Designing a nanobody against VapC9

The target is VapC9 PIN-like domain-containing protein.

Target sequence: MTSPTQVALDTSALMMPVELDVRLFDELDRVLDGYELMAPQAVIEELRRLSEKGGCEGTAANVGHDLATERCLVVDTDASYADDALVELAREGVVDYVVTNDRPLGDRVLEARVPVIALRGRNKLAITQP

Starting nanobody, numbered sequentially rather than by an antibody scheme: QVQLQESGGGLVQAGGSLRLSCAASGQTDSISYMGWFRQAPGKEREFVALIKLSSGNTYYADSVQGRFTISRDNAETTVYLQMNSLKPEDTAVYYCAAIPVKPVGGSNDLIYWGQGTQVTVSS

Structure prediction before any mutation:
Amino acid sequence: MTSPTQVALDTSALMMPVELDVRLFDELDRVLDGYELMAPQAVIEELRRLSEKGGCEGTAANVGHDLATERCLVVDTDASYADDALVELAREGVVDYVVTNDRPLGDRVLEARVPVIALRGRNKLAITQP
Amino acid sequence: QVQLQESGGGLVQAGGSLRLSCAASGQTDSISYMGWFRQAPGKEREFVALIKLSSGNTYYADSVQGRFTISRDNAETTVYLQMNSLKPEDTAVYYCAAIPVKPVGGSNDLIYWGQGTQVTVSS
Repeated sequence: MTSPTQVALDTSALMMPVELDVRLFDELDRVLDGYELMAPQAVIEELRRLSEKGGCEGTAANVGHDLATERCLVVDTDASYADDALVELAREGVVDYVVTNDRPLGDRVLEARVPVIALRGRNKLAITQP
Repeated sequence: QVQLQESGGGLVQAGGSLRLSCAASGQTDSISYMGWFRQAPGKEREFVALIKLSSGNTYYADSVQGRFTISRDNAETTVYLQMNSLKPEDTAVYYCAAIPVKPVGGSNDLIYWGQGTQVTVSS
């Protein structure tokens, strides 16, 4: 066991800092020890599309896009939609955790036997085991 | 570490104007966005305005669009919020925010905050 823990971020996770004032990376450091971040290209594209919107959502997507491109290894998947891409990574054993606040996506990831990291309460992250 | 110092808050009558300033110091080269959030008593802190420092692109909450203008001083890491046509519902503590995309000074904090400046709009 010489490789670091692989953690995939979905669109909602990358938007949390602006939308919800969540200290995403401090919380990841608190609940995990030694990890690398991934984002599927499909998540990058979803953030780009959302960034064209106005208001808080569009702003959060702009910041989230920059976070993903600077902090994550961007990976290709066969799936073209963000949720499907994350489930693909989970099913193939590529990632050890998926960070998402989307309950339906989280359920699909748990079915693939990968734990989910999600917001619990106002500003803390918690791990749900499959 | 990034340090932020706000100024310019105060008491103003509805329809009036205020101009907020925020100067950043420390490891400012890594800051990607600067701007303001605000928090009214008993409410969550909410986004007001951001400027992306590399492009000058500006972003506003719907509630302030057209009334507030964010700008920057190219010579210093200082941003300004011109607040026009102020309404009583704009009353809040306004916090300067700096968003480094990369980690700064051994901290993984995503948003650095100032101490806040009170804006009070009376009817």

All structures and binding effects here are computed predictions, not experimental measurements.

The first variant combines p.Leu50Ile in CDR2 with p.Leu110Met and p.Ile111Arg in CDR3. Binder Leu110 rests against target Pro17, Phe25 and Leu67, while Leu50 only grazes target Thr59 and Val63, and Ile111 grazes target Pro17. The result is a large predicted loss, so the starting nanobody remains the working design. Ile50 meets target Thr59, Met110 keeps leucine's partners, and Arg111 adds backbone hydrogen bonds and a salt bridge to target Asp21. These contacts do not explain the loss.

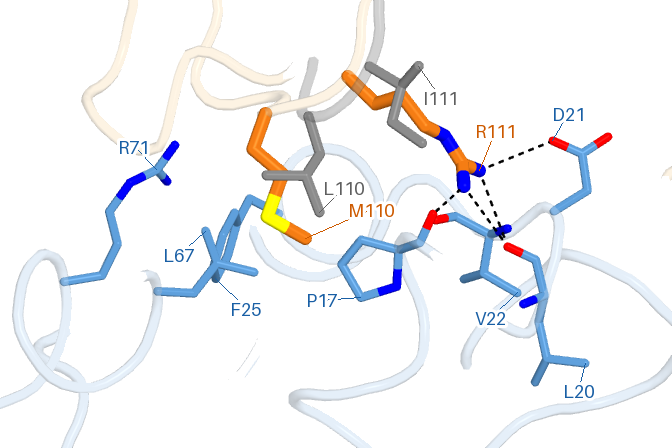
Changes p.Leu110Met and p.Ile111Arg near target Pro17, Asp21 and Phe25, with old side chains gray, new ones orange and target residues blue. The close-ups each come from a single predicted structure, whose polar contacts are dashed; a bond that most other predictions lack is treated as absent in the text.

Next come p.Tyr33Leu in CDR1 and p.Tyr59Trp in CDR2. Binder Tyr33 lies against target Val63 and Asp66, hydrogen bonding to Asp66 and the Asn62 backbone. Binder Tyr59 touches target Thr59 and hydrogen bonds to Asn62. The pair is predicted to impair binding severely and is dropped. No reliable bound arrangement emerges, though leucine's inability to hydrogen bond through its side chain may contribute.

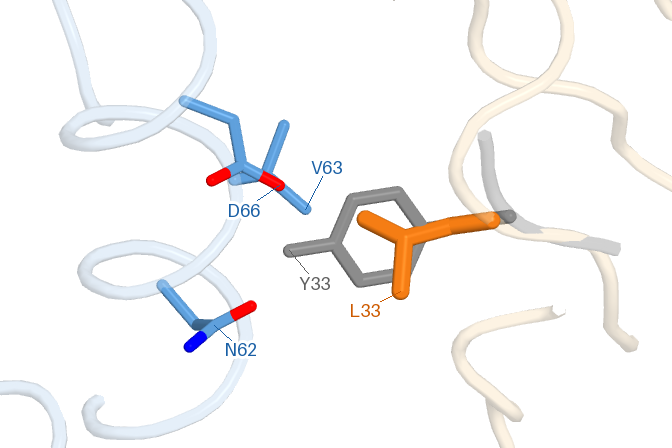
Change p.Tyr33Leu beside target Asn62, Val63 and Asp66.

In CDR3, p.Asn108Arg replaces an asparagine that hydrogen bonds to target Asp29. Predicted binding is about the same, and the working design stands. Arginine forms a salt bridge with that aspartate, perhaps worth little more than the original bond once the cost of shedding water is paid.

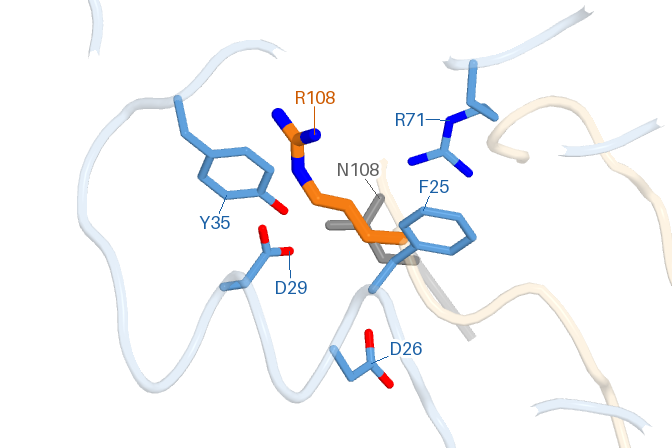
Change p.Asn108Arg near target Phe25, Asp29 and Tyr35.

With p.Leu110Trp, a large ring replaces the leucine lying on target Pro17, Phe25 and Leu67. Expected affinity hardly moves, so leucine stays. Tryptophan still meets target Pro17 and Phe25 but not Leu67, suggesting that this hydrophobic patch accepts extra bulk without rewarding it.

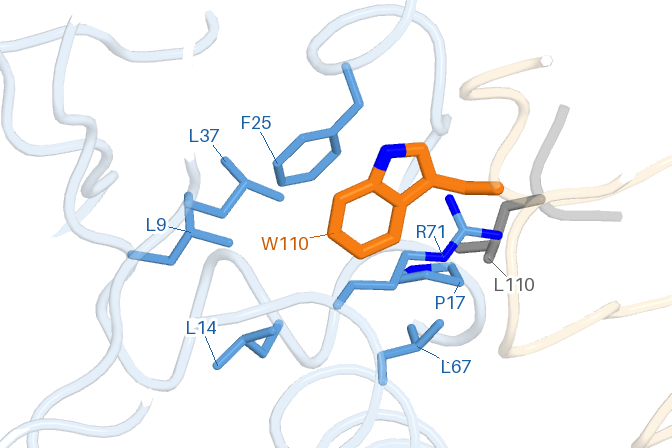
Change p.Leu110Trp among target Pro17, Phe25 and Leu67.

The next variant pairs p.Tyr33Phe, removing the hydroxyl that bonds to target Asn62 and Asp66, with p.Ile111Thr at the edge of target Pro17. It is much less likely to bind, by the model, and is set aside. Phe33 still lies against target Val63 and Asp66 but makes no hydrogen bonds, while Thr111 remains marginal. The missing hydroxyl is the likelier cause, although neither change is tested alone.

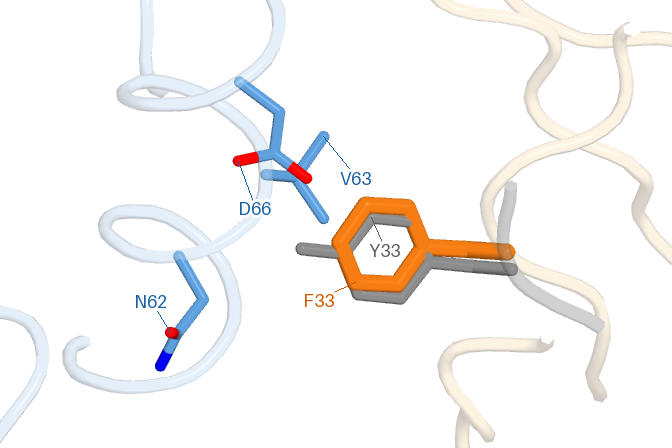
Change p.Tyr33Phe with target Asn62, Val63 and Asp66.

Another variant combines p.Lys52Tyr, at a CDR2 salt bridge to target Asp66, with p.Leu110Tyr on the hydrophobic patch. This is expected to reduce affinity and is not kept. Tyr52 scarcely reaches the aspartate, whereas Tyr110 retains the patch and hydrogen bonds to the backbone of target Val22, Arg23 and Leu24. Since position 110 tolerates tryptophan, the lost salt bridge is the more plausible cause.

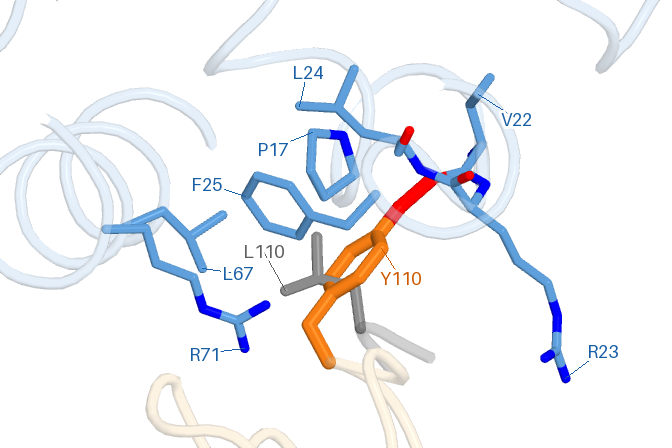
Change p.Leu110Tyr near target Pro17, Val22, Arg23, Leu24 and Phe25.

Together, p.Tyr33Ser, p.Tyr59Ser and p.Asn108Gly shrink residues that hydrogen bond to target Asp66, Asn62 and Asp29, respectively. A large predicted loss follows, leaving the working design unchanged. The model cannot place this variant reliably. Serines are probably too short to replace the tyrosines against the target helix, but the effects cannot be separated.

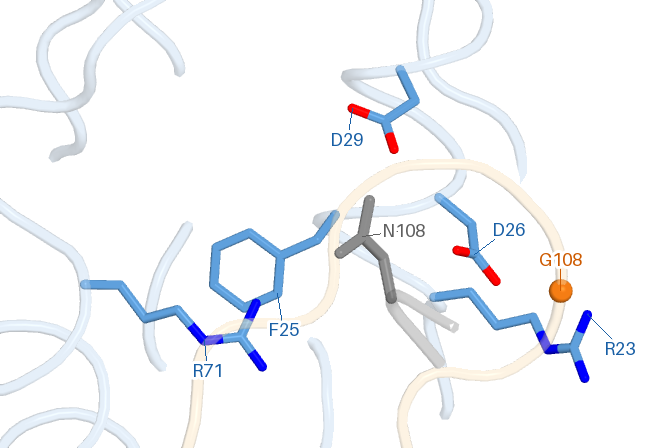
Change p.Asn108Gly, overlaid on the working design's pose, near target Phe25, Asp26 and Asp29.

Changes p.Tyr33Arg and p.Tyr59Leu alter the same helix-facing tyrosines, now alongside p.Val101Thr in CDR3. Binder Val101 touches target Asp66, Leu67 and Glu70, and its backbone hydrogen bonds to target Arg71. The combination is expected to reduce affinity sharply and is discarded. Its placement is too uncertain for contacts to be read, though losing both aromatic rings may matter.

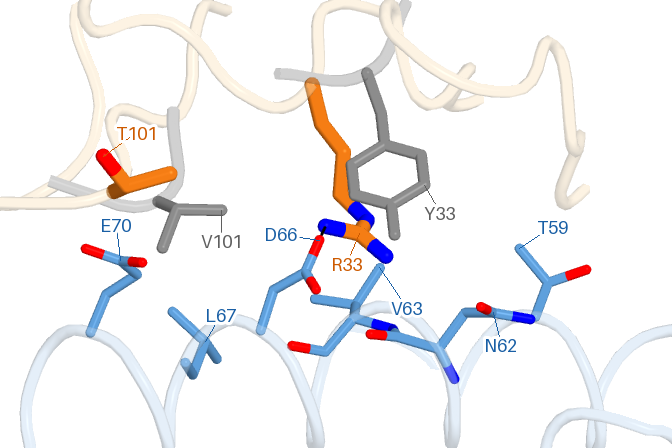
Changes p.Tyr33Arg and p.Val101Thr near target Val63, Asp66, Leu67 and Glu70.

Within CDR3, p.Val101Ile, p.Pro103Glu and p.Asn108Arg replace that same valine, a proline resting on target Arg71, and the asparagine bonded to target Asp29. This variant is predicted to improve binding and becomes the working design. Ile101 keeps valine's contacts, and Glu103 only brushes target Arg71. Arg108 forms a salt bridge to target Asp29, touches Phe25 and hydrogen bonds to Tyr35, despite the like charge of Arg71 nearby. Because Arg108 alone makes little difference, the gain may reflect fuller packing by isoleucine or a loop that settles differently without proline.

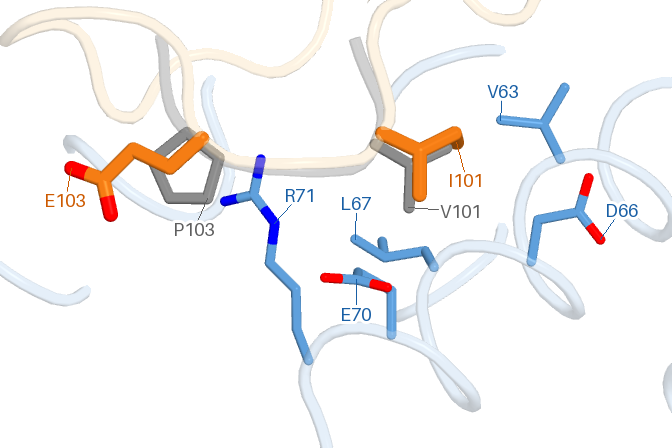
Changes p.Val101Ile and p.Pro103Glu beside target Asp66, Leu67, Glu70 and Arg71.

On this background, p.Tyr33Trp and p.Tyr59His swap the rings facing target Thr59 through Asp66, and p.Arg108Thr replaces the arginine paired with target Asp29. Predicted affinity is essentially unchanged, and none is adopted. Trp33 still hydrogen bonds to target Asp66, His59 lies against target Thr59 and Asn62, and Thr108 hydrogen bonds to target Asp26. A ring bearing a hydrogen bond donor seems sufficient at position 33.

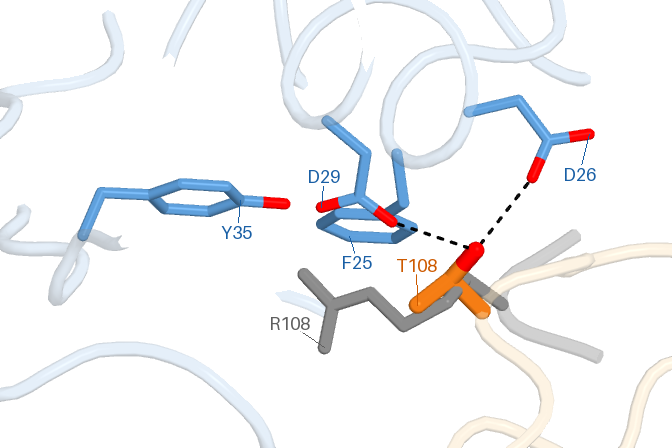
Change p.Arg108Thr near target Asp26, Asp29 and Tyr35.

Next, p.Leu53Met alters a CDR2 residue with no lasting target contact, while p.Asp109Glu lengthens a CDR3 residue that forms a salt bridge with target Arg23 near the like-charged Asp26. The pair gives a predicted gain, and both are carried forward. Met53 makes no persistent contact either, and Glu109 retains both the salt bridge and the acidic neighbor, so the contacts leave this gain unexplained.

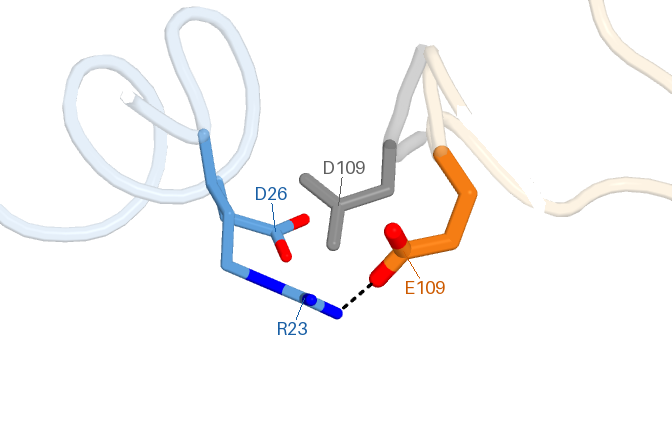
Change p.Asp109Glu with target Arg23 and Asp26.

Changes p.Leu50Gln and p.Glu103Tyr replace a leucine now resting on target Thr59 and the glutamate brushing target Arg71. By the model, this variant is far less likely to bind, and it is dropped. No dependable complex emerges. A polar amide may be poorly accommodated in leucine's place, though this pair alone cannot establish that.

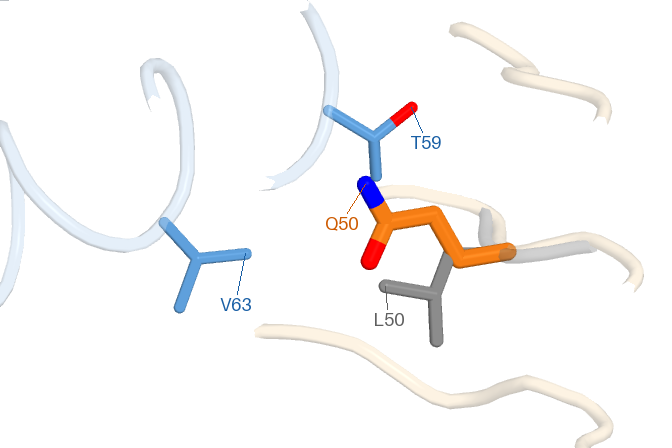
Change p.Leu50Gln, overlaid on the working design's pose, near target Thr59 and Val63.

The pairing of p.Leu110Ile and p.Ile111Arg revisits the leucine on the hydrophobic patch and its neighbor grazing target Pro17. Predicted binding holds level, so neither is retained. Ile110 preserves the patch contacts, and Arg111 again bonds to target Asp21 and nearby backbone. This hints that the first variant's loss involves Ile50 or Met110, although the background differs.

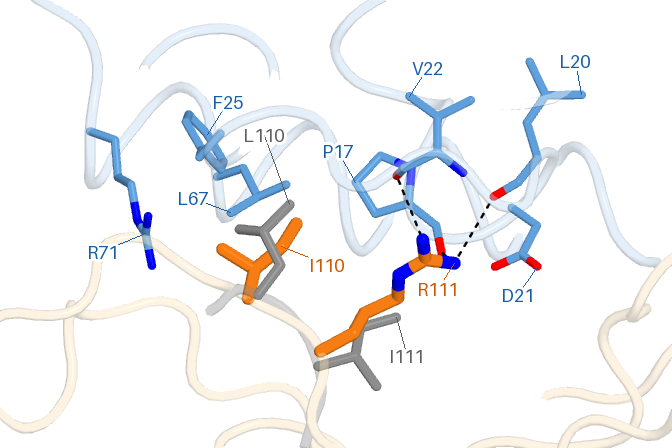
Changes p.Leu110Ile and p.Ile111Arg near target Pro17, Asp21, Phe25 and Leu67.

The single change p.Pro100Phe replaces a CDR3 proline that has no stable contact with the target. It is expected to enhance affinity and joins the working design. The backbones of binder Phe100 and Arg108 now hydrogen bond to target Arg71, and binder Ile111 settles against target Pro17. Meanwhile, binder Glu109 loses its salt bridge, Tyr33 its bond to target Asn62, and Leu50 its packing against target Thr59. The benefit plausibly comes from loop rearrangement once proline's constraint is lifted, since the new ring has no evident target partner.

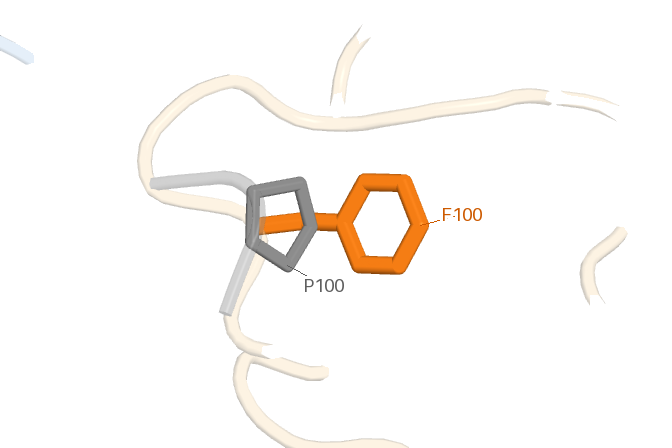
Change p.Pro100Phe in close-up, with no target residue near enough to be drawn.

Then p.Tyr33Trp, p.Arg108Gly and p.Leu110Ile replace the tyrosine bonded to target Asp66, the arginine contacting target Phe25, Tyr35 and Arg71, and the leucine on the patch. Expected affinity stays about level, and the working design is kept. Trp33 maintains the hydrogen bond and Ile110 the packing, while Gly108 makes only glancing contact. Renewed packing of binder Leu50 on target Thr59 may help compensate.

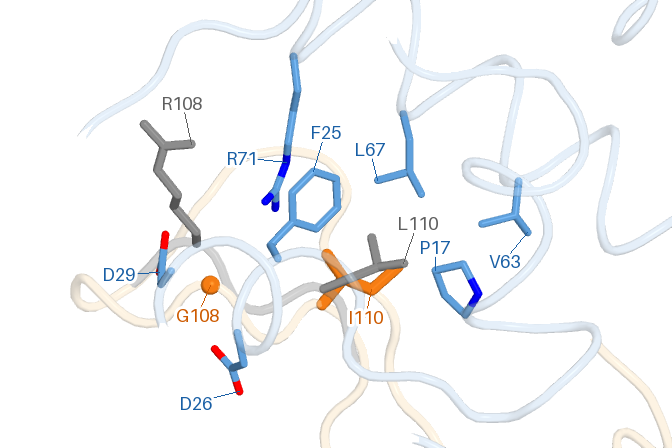
Changes p.Leu110Ile and p.Arg108Gly near target Pro17, Phe25, Asp29 and Arg71.

On its own, p.Glu103Tyr replaces the glutamate at the fringe of target Arg71. There is no appreciable predicted change, and glutamate stays. Tyr103 lies against that arginine without evident benefit. Its tolerance here points toward Gln50 as the source of the earlier loss when the two are combined.

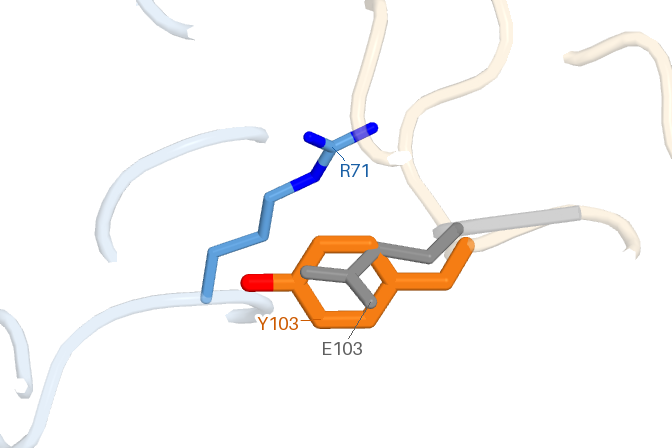
Change p.Glu103Tyr beside target Arg71.

The best design overall carries p.Leu53Met, p.Pro100Phe, p.Val101Ile, p.Pro103Glu, p.Asn108Arg and p.Asp109Glu. It shows a large predicted gain over the start, with a confidently modelled interface.

Final sequence: QVQLQESGGGLVQAGGSLRLSCAASGQTDSISYMGWFRQAPGKEREFVALIKMSSGNTYYADSVQGRFTISRDNAETTVYLQMNSLKPEDTAVYYCAAIFIKEVGGSRELIYWGQGTQVTVSS

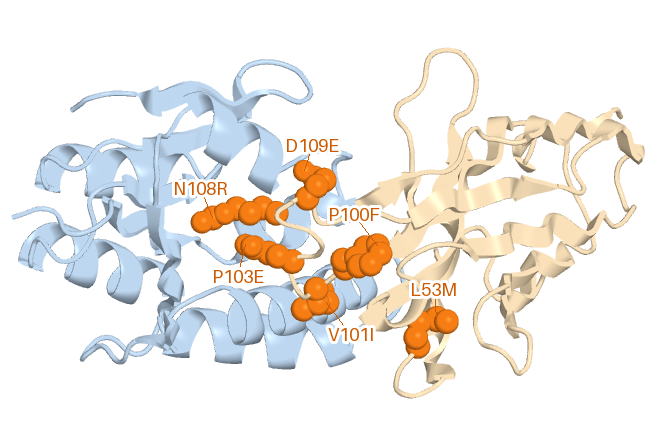
The whole final complex, with the target pale blue, the binder pale orange and side chains that differ from the start as orange spheres.

Against the target helix around Asp66, the predictions favor a binder with a hydrogen-bonding aromatic at position 33 (tyrosine or tryptophan), tyrosine or histidine at 59, and lysine at 52. The target patch of Pro17, Phe25 and Leu67 suits a hydrophobic residue at binder position 110, where leucine is enough. In CDR3, they favor phenylalanine over proline at 100 and an aliphatic residue at 101, both offering backbone hydrogen bonds to target Arg71, while positions 103 and 108 are permissive. Binder Met53 and Glu109 are supported only as a pair.

The framework, never varied here, also carries the modelled interface: binder Phe37 and Phe47 cover target Val18, and binder Glu44 and Arg45 pair with target Arg122 and Asp21. The predictions argue against removing the donor at binder position 33, giving up the charge at 52 or replacing Leu50, though each warning rests on combined changes. Extra salt bridges or bulk alone do not reliably bring a predicted gain.